This thread works through a nanobody against YhbY, a ribosome assembly RNA-binding protein from Gammaproteobacteria. Everything below, structures and outcomes alike, is likely but unverified: it comes from a structural model, not from the bench. Residues are numbered sequentially along each chain.

Target: MSLQARERRNLRRVGHHLDPVVTIGDGGVSDGVIAETNRALKDHELIKVRLPAVEREDRRALADALCAACRAELVQSIGRIVLIYRAAAEPDPNKSNVLRHQLAR

Starting nanobody: QVQLQESGGGLVQPGGSLRLSCAASGSTSSILEVGWYRQVPGKERELVATINNNGNPYFADSARGRFTISRGNAKNTVYLQMNNLKPEDTAVYYCWSLSNLGGLRSTWGQGTQVTVSS

Predicted starting complex, target first:
Amino acid sequence: MSLQARERRNLRRVGHHLDPVVTIGDGGVSDGVIAETNRALKDHELIKVRLPAVEREDRRALADALCAACRAELVQSIGRIVLIYRAAAEPDPNKSNVLRHQLAR
Amino acid sequence: QVQLQESGGGLVQPGGSLRLSCAASGSTSSILEVGWYRQVPGKERELVATINNNGNPYFADSARGRFTISRGNAKNTVYLQMNNLKPEDTAVYYCWSLSNLGGLRSTWGQGTQVTVSS
């Protein structure tokens, strides 16, 4: 499912102040990283992931691999941080960064 | 250090199948993940599929359901089986590996052309 430009702009706005909750370390896109990322996406829908200190093209390759493994959309990439999104089937208003942003108005 | 050699590209009709091979040599015990990316001229490389050293495969949406990825018996060769090929699958396919040799390092193969045309 691809995001439209307006949806991507809104998700970037929501994600601006988020801190990374997943880090890809020296093991790469390991089973553990995938499991952790899936849990974070299920809980929060929109998360930041910290990538390792490798070349830019290799960071993008890692981000693409993670998104494929988690069936997530890559919303934004800045430096070593990527913002990724996957809608939950039943999002929790207390945990979802998207719903919490809307309700915290 | 790791070296990658792709093979198996070619010309195929729409709906056809093709199997790509990626043979790894060198410090192969350090490999964490092997994958396939593809590139159409003028566009960025895009992921097709990866397989980690536990044998777990992952796919981009464009490949899911049509392609499979597997390892050979010795784990030094990775195969991409591409079925139900479409003209939009036409690209240069690159093997990619991620290894840990005193830090994360990646290696790209030289690429193999896949052309899907009637």

The nanobody sits on a site made of the target's loop G25 to S30, the neighbouring D31 and I34, P52 and V54, and a helical stretch from R56 to A69. In CDR1, L32 lies against the target's G27. In CDR2, N52, N54 and N56 all hydrogen-bond to the target's D31, while Y58 covers its I34 and A69. In CDR3, W96 and L98 rest on the target's L62, L104 on its D26 and P52, and S106 hydrogen-bonds to its D58. The framework adds Y37 at A61 and a salt bridge from E44 to R60. "The parent" below means the best design so far, beginning with this one.

The first candidate is L98F. In the parent, L98 in CDR3 makes a nonpolar contact with the target's L62. The mutation comes out level in the prediction, so the parent stays. F98 keeps L62 and also reaches the target's G28; swapping one nonpolar side chain for another probably changes little here.

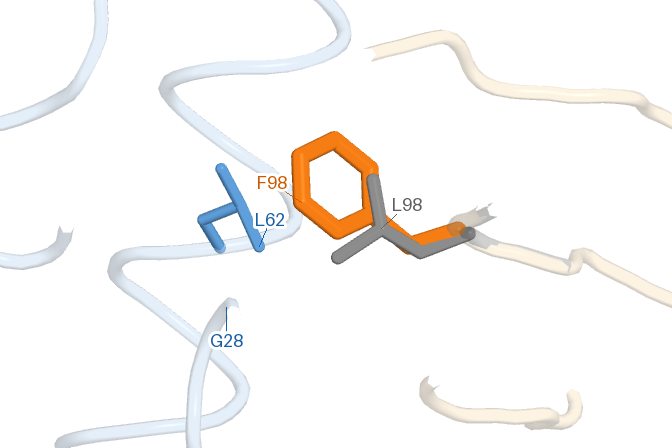
Close-up of L98F with the target's G28 and L62; the old side chain is gray, the new one orange and the target blue. Only one of the repeated predictions is pictured each time, with dashes for its possible hydrogen bonds; the description keeps to bonds found in a majority of the models.

Next is E33D, in CDR1. E33 only grazes the target's V29 and A65. This candidate comes out ahead in the prediction and becomes the new parent. D33 now hydrogen-bonds to the backbone of V29, and N52 gains a bond to that same backbone. N54 switches from the side chain of D31 to its backbone. The shorter acid probably suits this spot better, keeping the charge but changing the reach.

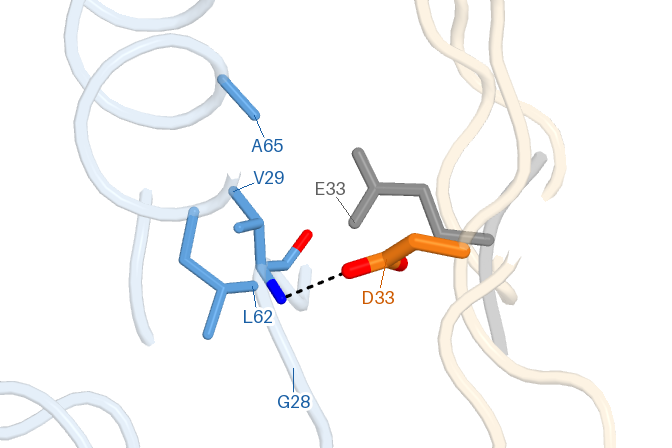
Close-up of E33D with the target's G28, V29, L62 and A65.

Then a double candidate, N52Y/L104Y. N52 hydrogen-bonds to the target's D31 and to the backbone of V29; L104 sits against D26 and P52. The pair comes out far behind in the prediction, and the parent stays. The model can't place the variant reliably, so there are no new contacts to interpret, and the two mutations can't be told apart.

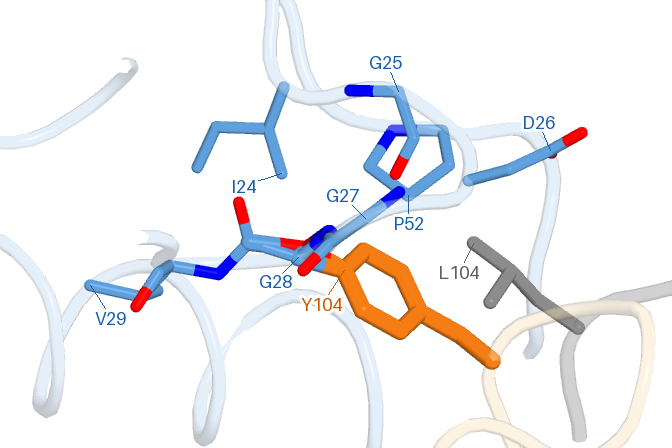
Close-up of L104Y with the target's loop from I24 to V29 and P52.

F59A/S106R pairs a CDR2 change with a CDR3 one. F59 has only a marginal contact with the target's A68, while S106 hydrogen-bonds to D58. Together they come out behind in the prediction and aren't kept. R106 forms salt bridges with the target's E57 and D58, but the binder's R45 loses its own to E57 and W108 its hydrogen bond to D58. The new charge pairs may simply replace old ones, though neither mutation is isolated.

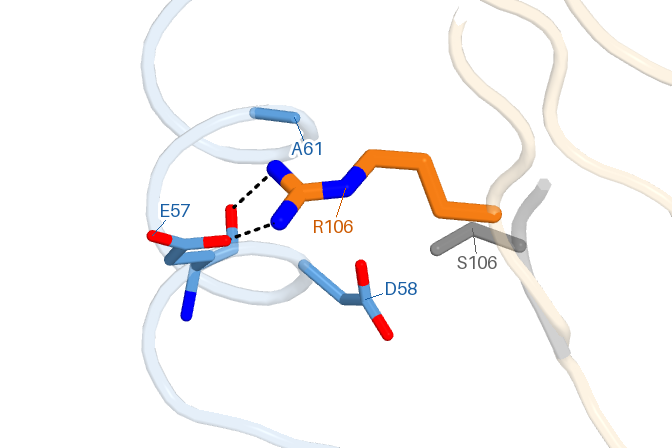
Close-up of S106R with the target's E57, D58 and A61.

N52Q/S106D touches two polar anchors: N52, bonded to the target's D31 and the V29 backbone, and S106, bonded to D58. The result is far behind the parent in the prediction, and the parent stays. The pose is too uncertain to read contacts from. An aspartate near the target's D58 would put like charges together, which may contribute, but the glutamine could matter as much.

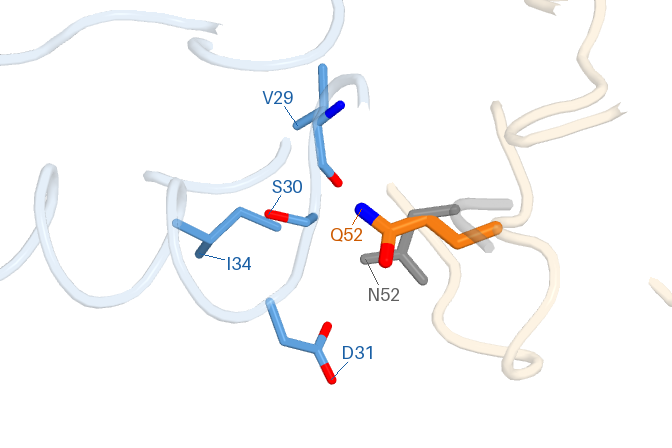
Close-up of N52Q, laid onto the earlier design's pose, with the target's V29, S30, D31 and I34.

D33Y/N54T changes CDR1 and CDR2 at once. D33 holds the backbone of the target's V29, and N54 holds the backbone of D31. In the prediction this candidate falls far behind, so neither mutation is carried forward. Again the model gives no dependable placement. Tyrosine is much bulkier than aspartate and lacks its charge, a plausible problem, but the pair doesn't show which change hurts.

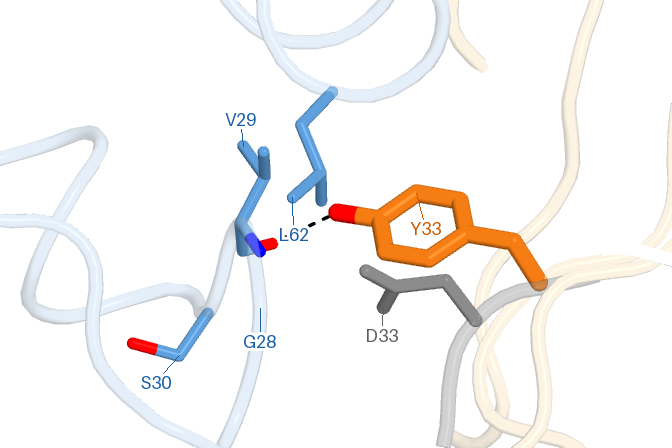
Close-up of D33Y with the target's G28, V29, S30 and L62.

N56K is a single mutation in CDR2, where N56 hydrogen-bonds to the target's D31. It comes out behind in the prediction, and the parent stays. Although lysine and D31 carry opposite charges, K56 hardly meets D31 in the model, and N54 loses its bond to the D31 backbone. The likely reason is that a defined polar contact goes and no salt bridge replaces it.

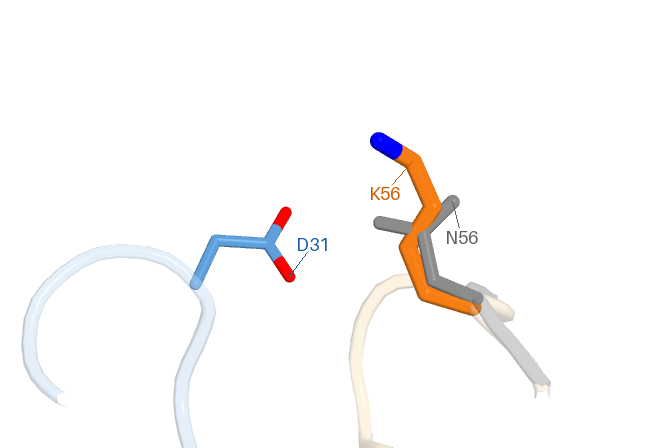
Close-up of N56K with the target's D31.

N52R tests position 52 alone; the asparagine there bonds to the target's D31 and the V29 backbone. This one also comes out behind in the prediction and is dropped. R52 keeps the V29 bond, gains a salt bridge to D31 and lies against S30. Meanwhile D33 loses its bond to V29, and N54 its contacts with D31. The larger side chain probably disturbs its neighbours more than the added charge repays.

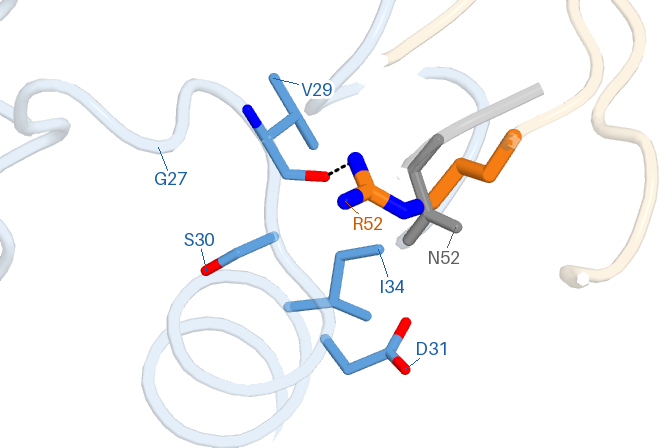
Close-up of N52R with the target's G27, V29, S30, D31 and I34.

Now N54K, a single change to the CDR2 asparagine that bonds to the backbone of the target's D31 and rests against that residue. It lands far behind the parent in the prediction, and the parent stays. K54 does form a salt bridge with D31, but the backbone bond is gone, as is the one from N52 to V29. Charge attraction alone apparently doesn't make up for the asparagine.

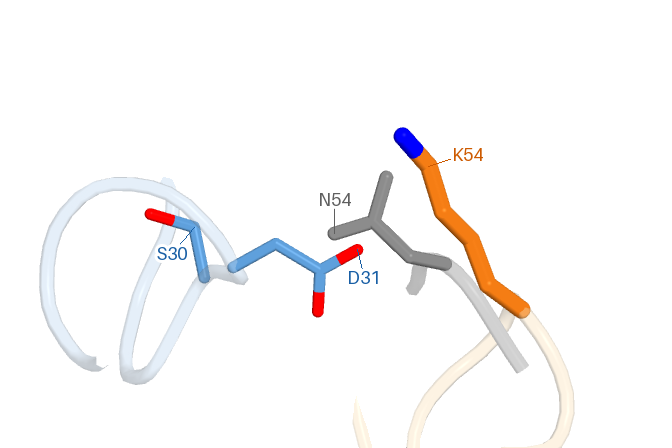
Close-up of N54K with the target's S30 and D31.

N54Y puts an aromatic ring at the same place, again replacing the bond and contact with the target's D31. The prediction places it far behind, and the parent is unchanged. Y54 still rests against D31 but makes no hydrogen bond there. Its bulk and the lost polar contact are both reasonable suspects.

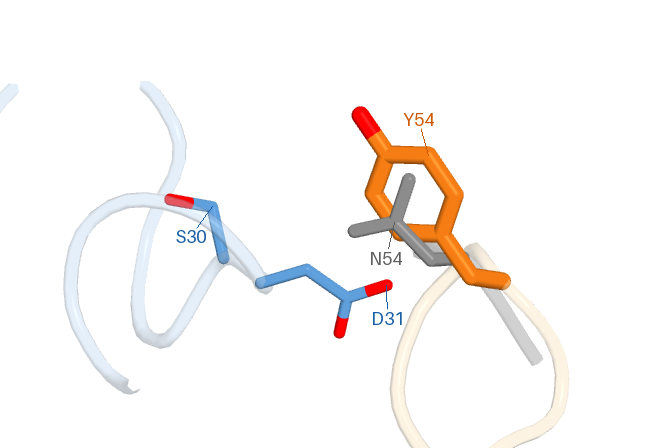
Close-up of N54Y with the target's S30 and D31.

N54M swaps that asparagine, with its D31 contacts, for a flexible nonpolar side chain. It too comes out far behind in the prediction and is not adopted. M54 touches the target's D31 without hydrogen-bonding to it; a nonpolar side chain is probably a poor partner for a charged residue.

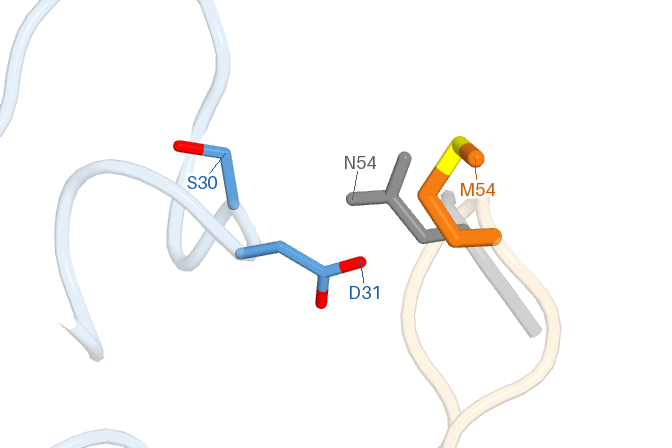
Close-up of N54M with the target's S30 and D31.

L32I/L104Y combines CDR1 and CDR3. L32 sits on the target's G27, and L104 on D26 and P52. The pair comes out behind in the prediction, so the parent stays. I32 keeps its G27 contact, while Y104 gains hydrogen bonds to the backbone of G25, D26 and G28 and also touches V54. On paper that is a richer interface, so the contacts don't explain the result.

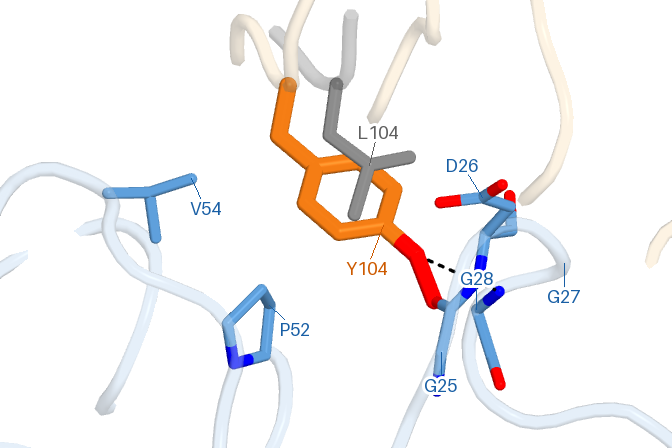
Close-up of L104Y with the target's G25 to G28, P52 and V54.

L98W returns to CDR3, where L98 in the current parent only lightly touches the target's G28 and L62. It comes out ahead in the prediction and becomes the new parent. W98 covers P52, V54 and L62, and L47 picks up A65 and A68, while N100 gives up its bond to the D26 backbone. The broad aromatic side chain probably buries more nonpolar surface than leucine could.

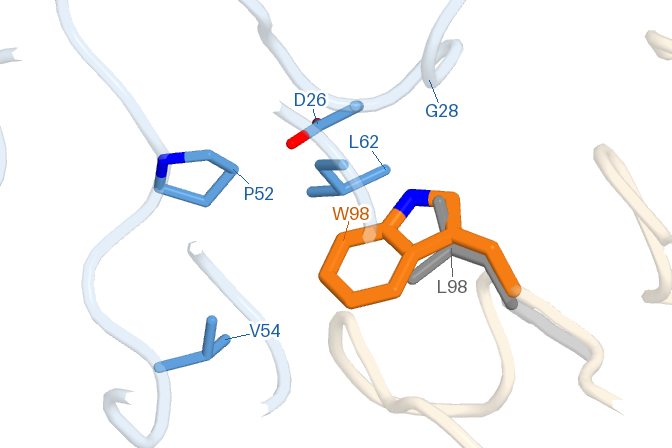
Close-up of L98W with the target's D26, G28, P52, V54 and L62.

Y58D changes the CDR2 tyrosine that covers the target's I34, A68 and A69. The candidate comes out far behind in the prediction, and the parent stays. D58 keeps the two alanines but loses I34. A negative charge facing a nonpolar patch is the likely trouble.

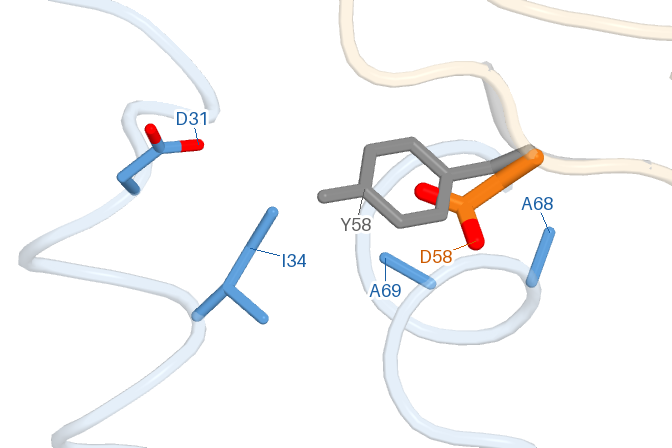
Close-up of Y58D with the target's D31, I34, A68 and A69.

L101G/L104I alters two CDR3 leucines. L101 has no steady target contact; L104 rests on the target's D26 and P52. Together they come out ahead in the prediction, and both are carried into the new parent. I104 no longer touches the target, but W98 now bonds to the D26 backbone and R105 forms a salt bridge with D26. Glycine's flexibility may help the loop rearrange, though the two mutations are never separated.

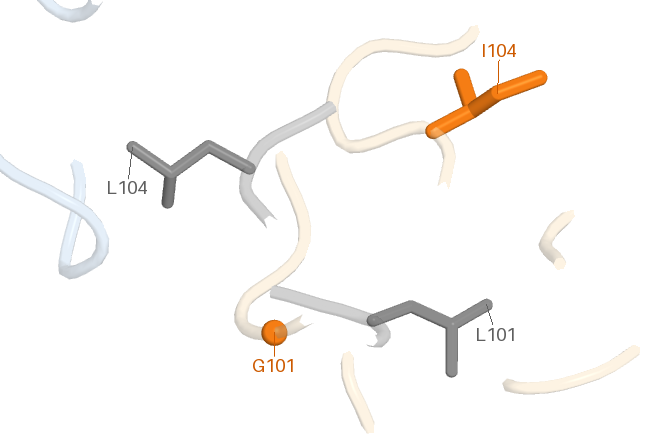
Close-up of L104I and L101G, the old binder laid onto the new pose, with no target residue close enough to be drawn.

N52K/F59Q starts from N52's bonds to the target's D31 and V29 backbone, and F59's faint contact with A68. It comes out behind in the prediction; the parent stays. K52 keeps the V29 bond and touches S30 but loses D31, and D33 lets go of V29. Q59 contacts the target no more than F59 did. Lysine's length may be upsetting this corner, but the pairing leaves that open.

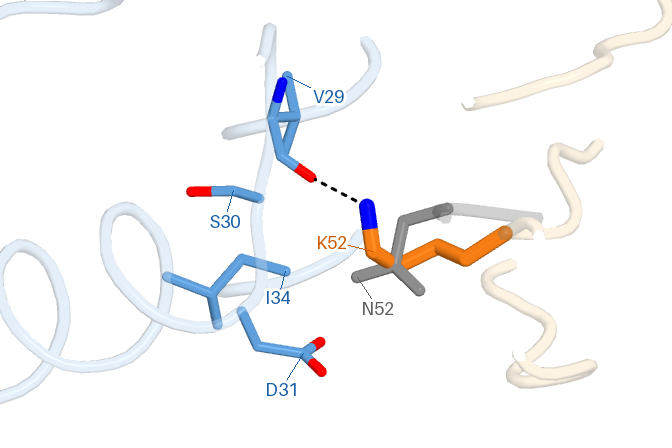
Close-up of N52K with the target's V29, S30, D31 and I34.

Y58G removes the tyrosine side chain that lies over the target's I34, A68 and A69. The prediction puts it level with the parent, which stays. G58 barely meets the two alanines, and E44 loses its salt bridge to R56, while T50 gains A65 and D33 gains G28. Those small gains may offset the losses; unlike aspartate, glycine brings no charge to the nonpolar patch.

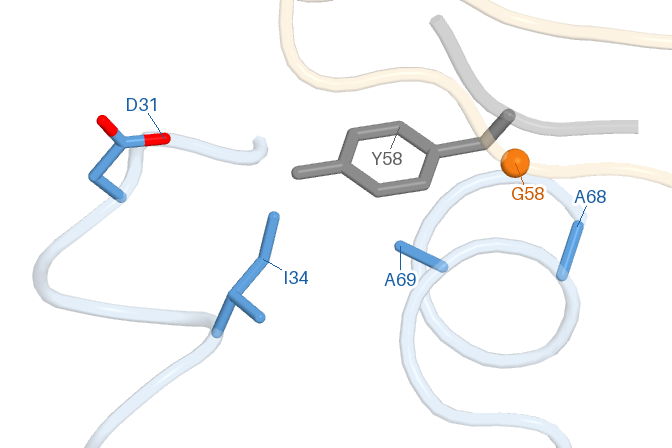
Close-up of Y58G with the target's D31, I34, A68 and A69.

N52D/S106N again alters two polar anchors, N52 at the target's D31 and V29 backbone, and S106 at D58. It comes out far behind in the prediction, and the parent stays. No reliable pose emerges. An aspartate near D31 would set two negative charges close together, a possible cause that the double change can't confirm.

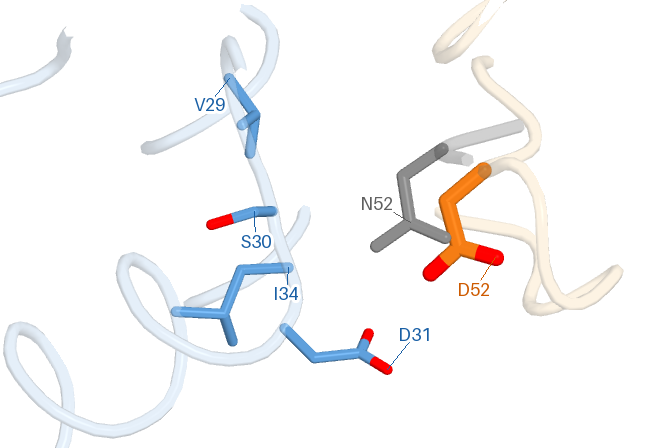
Close-up of N52D with the target's V29, S30, D31 and I34.

The best design is therefore the start plus E33D, L98W, L101G and L104I, and it ranks far ahead of the start in the prediction.

Final nanobody: QVQLQESGGGLVQPGGSLRLSCAASGSTSSILDVGWYRQVPGKERELVATINNNGNPYFADSARGRFTISRGNAKNTVYLQMNNLKPEDTAVYYCWSWSNGGGIRSTWGQGTQVTVSS

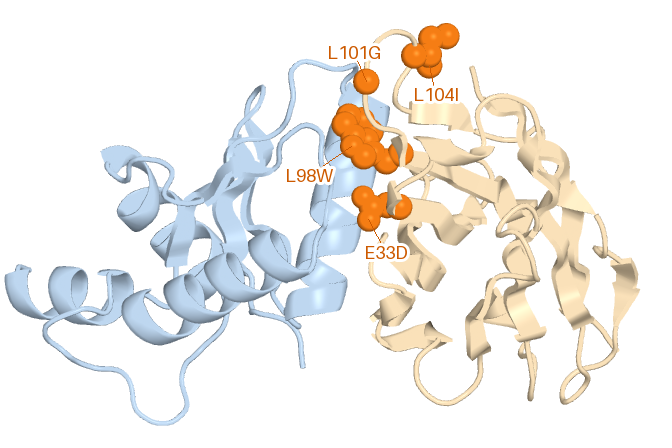
The whole final complex, target pale blue and binder pale orange, with the side chains that differ from the start as orange spheres.

What does this target want from a binder? Around its V29 and D31, the predictions favor compact polar side chains: aspartate at 33 and asparagines at 52, 54 and 56. Every replacement tried at 52, 54 or 56 falls behind, including lysines and an arginine that might have exploited D31's charge. That case is firmest at 54, where three single mutations fall far behind, and also rests on single mutations at 52 and 56.

Over the target's P52, V54 and L62, the predictions favor a large aromatic at 98, with tryptophan ahead and phenylalanine merely level in an earlier parent. At 58, they argue against a negative charge beside I34, A68 and A69, yet glycine's level result suggests the tyrosine isn't essential.

Serine at 106, facing D58, looks worth keeping, but its replacements were only tried in pairs. Likewise, tyrosine at 104 appears only in pairs that fall behind, and isoleucine only alongside L101G, so the credit there stays shared. The broader lesson is that an added salt bridge or a longer contact list doesn't guarantee a better predicted binder, especially when neighbouring contacts are lost.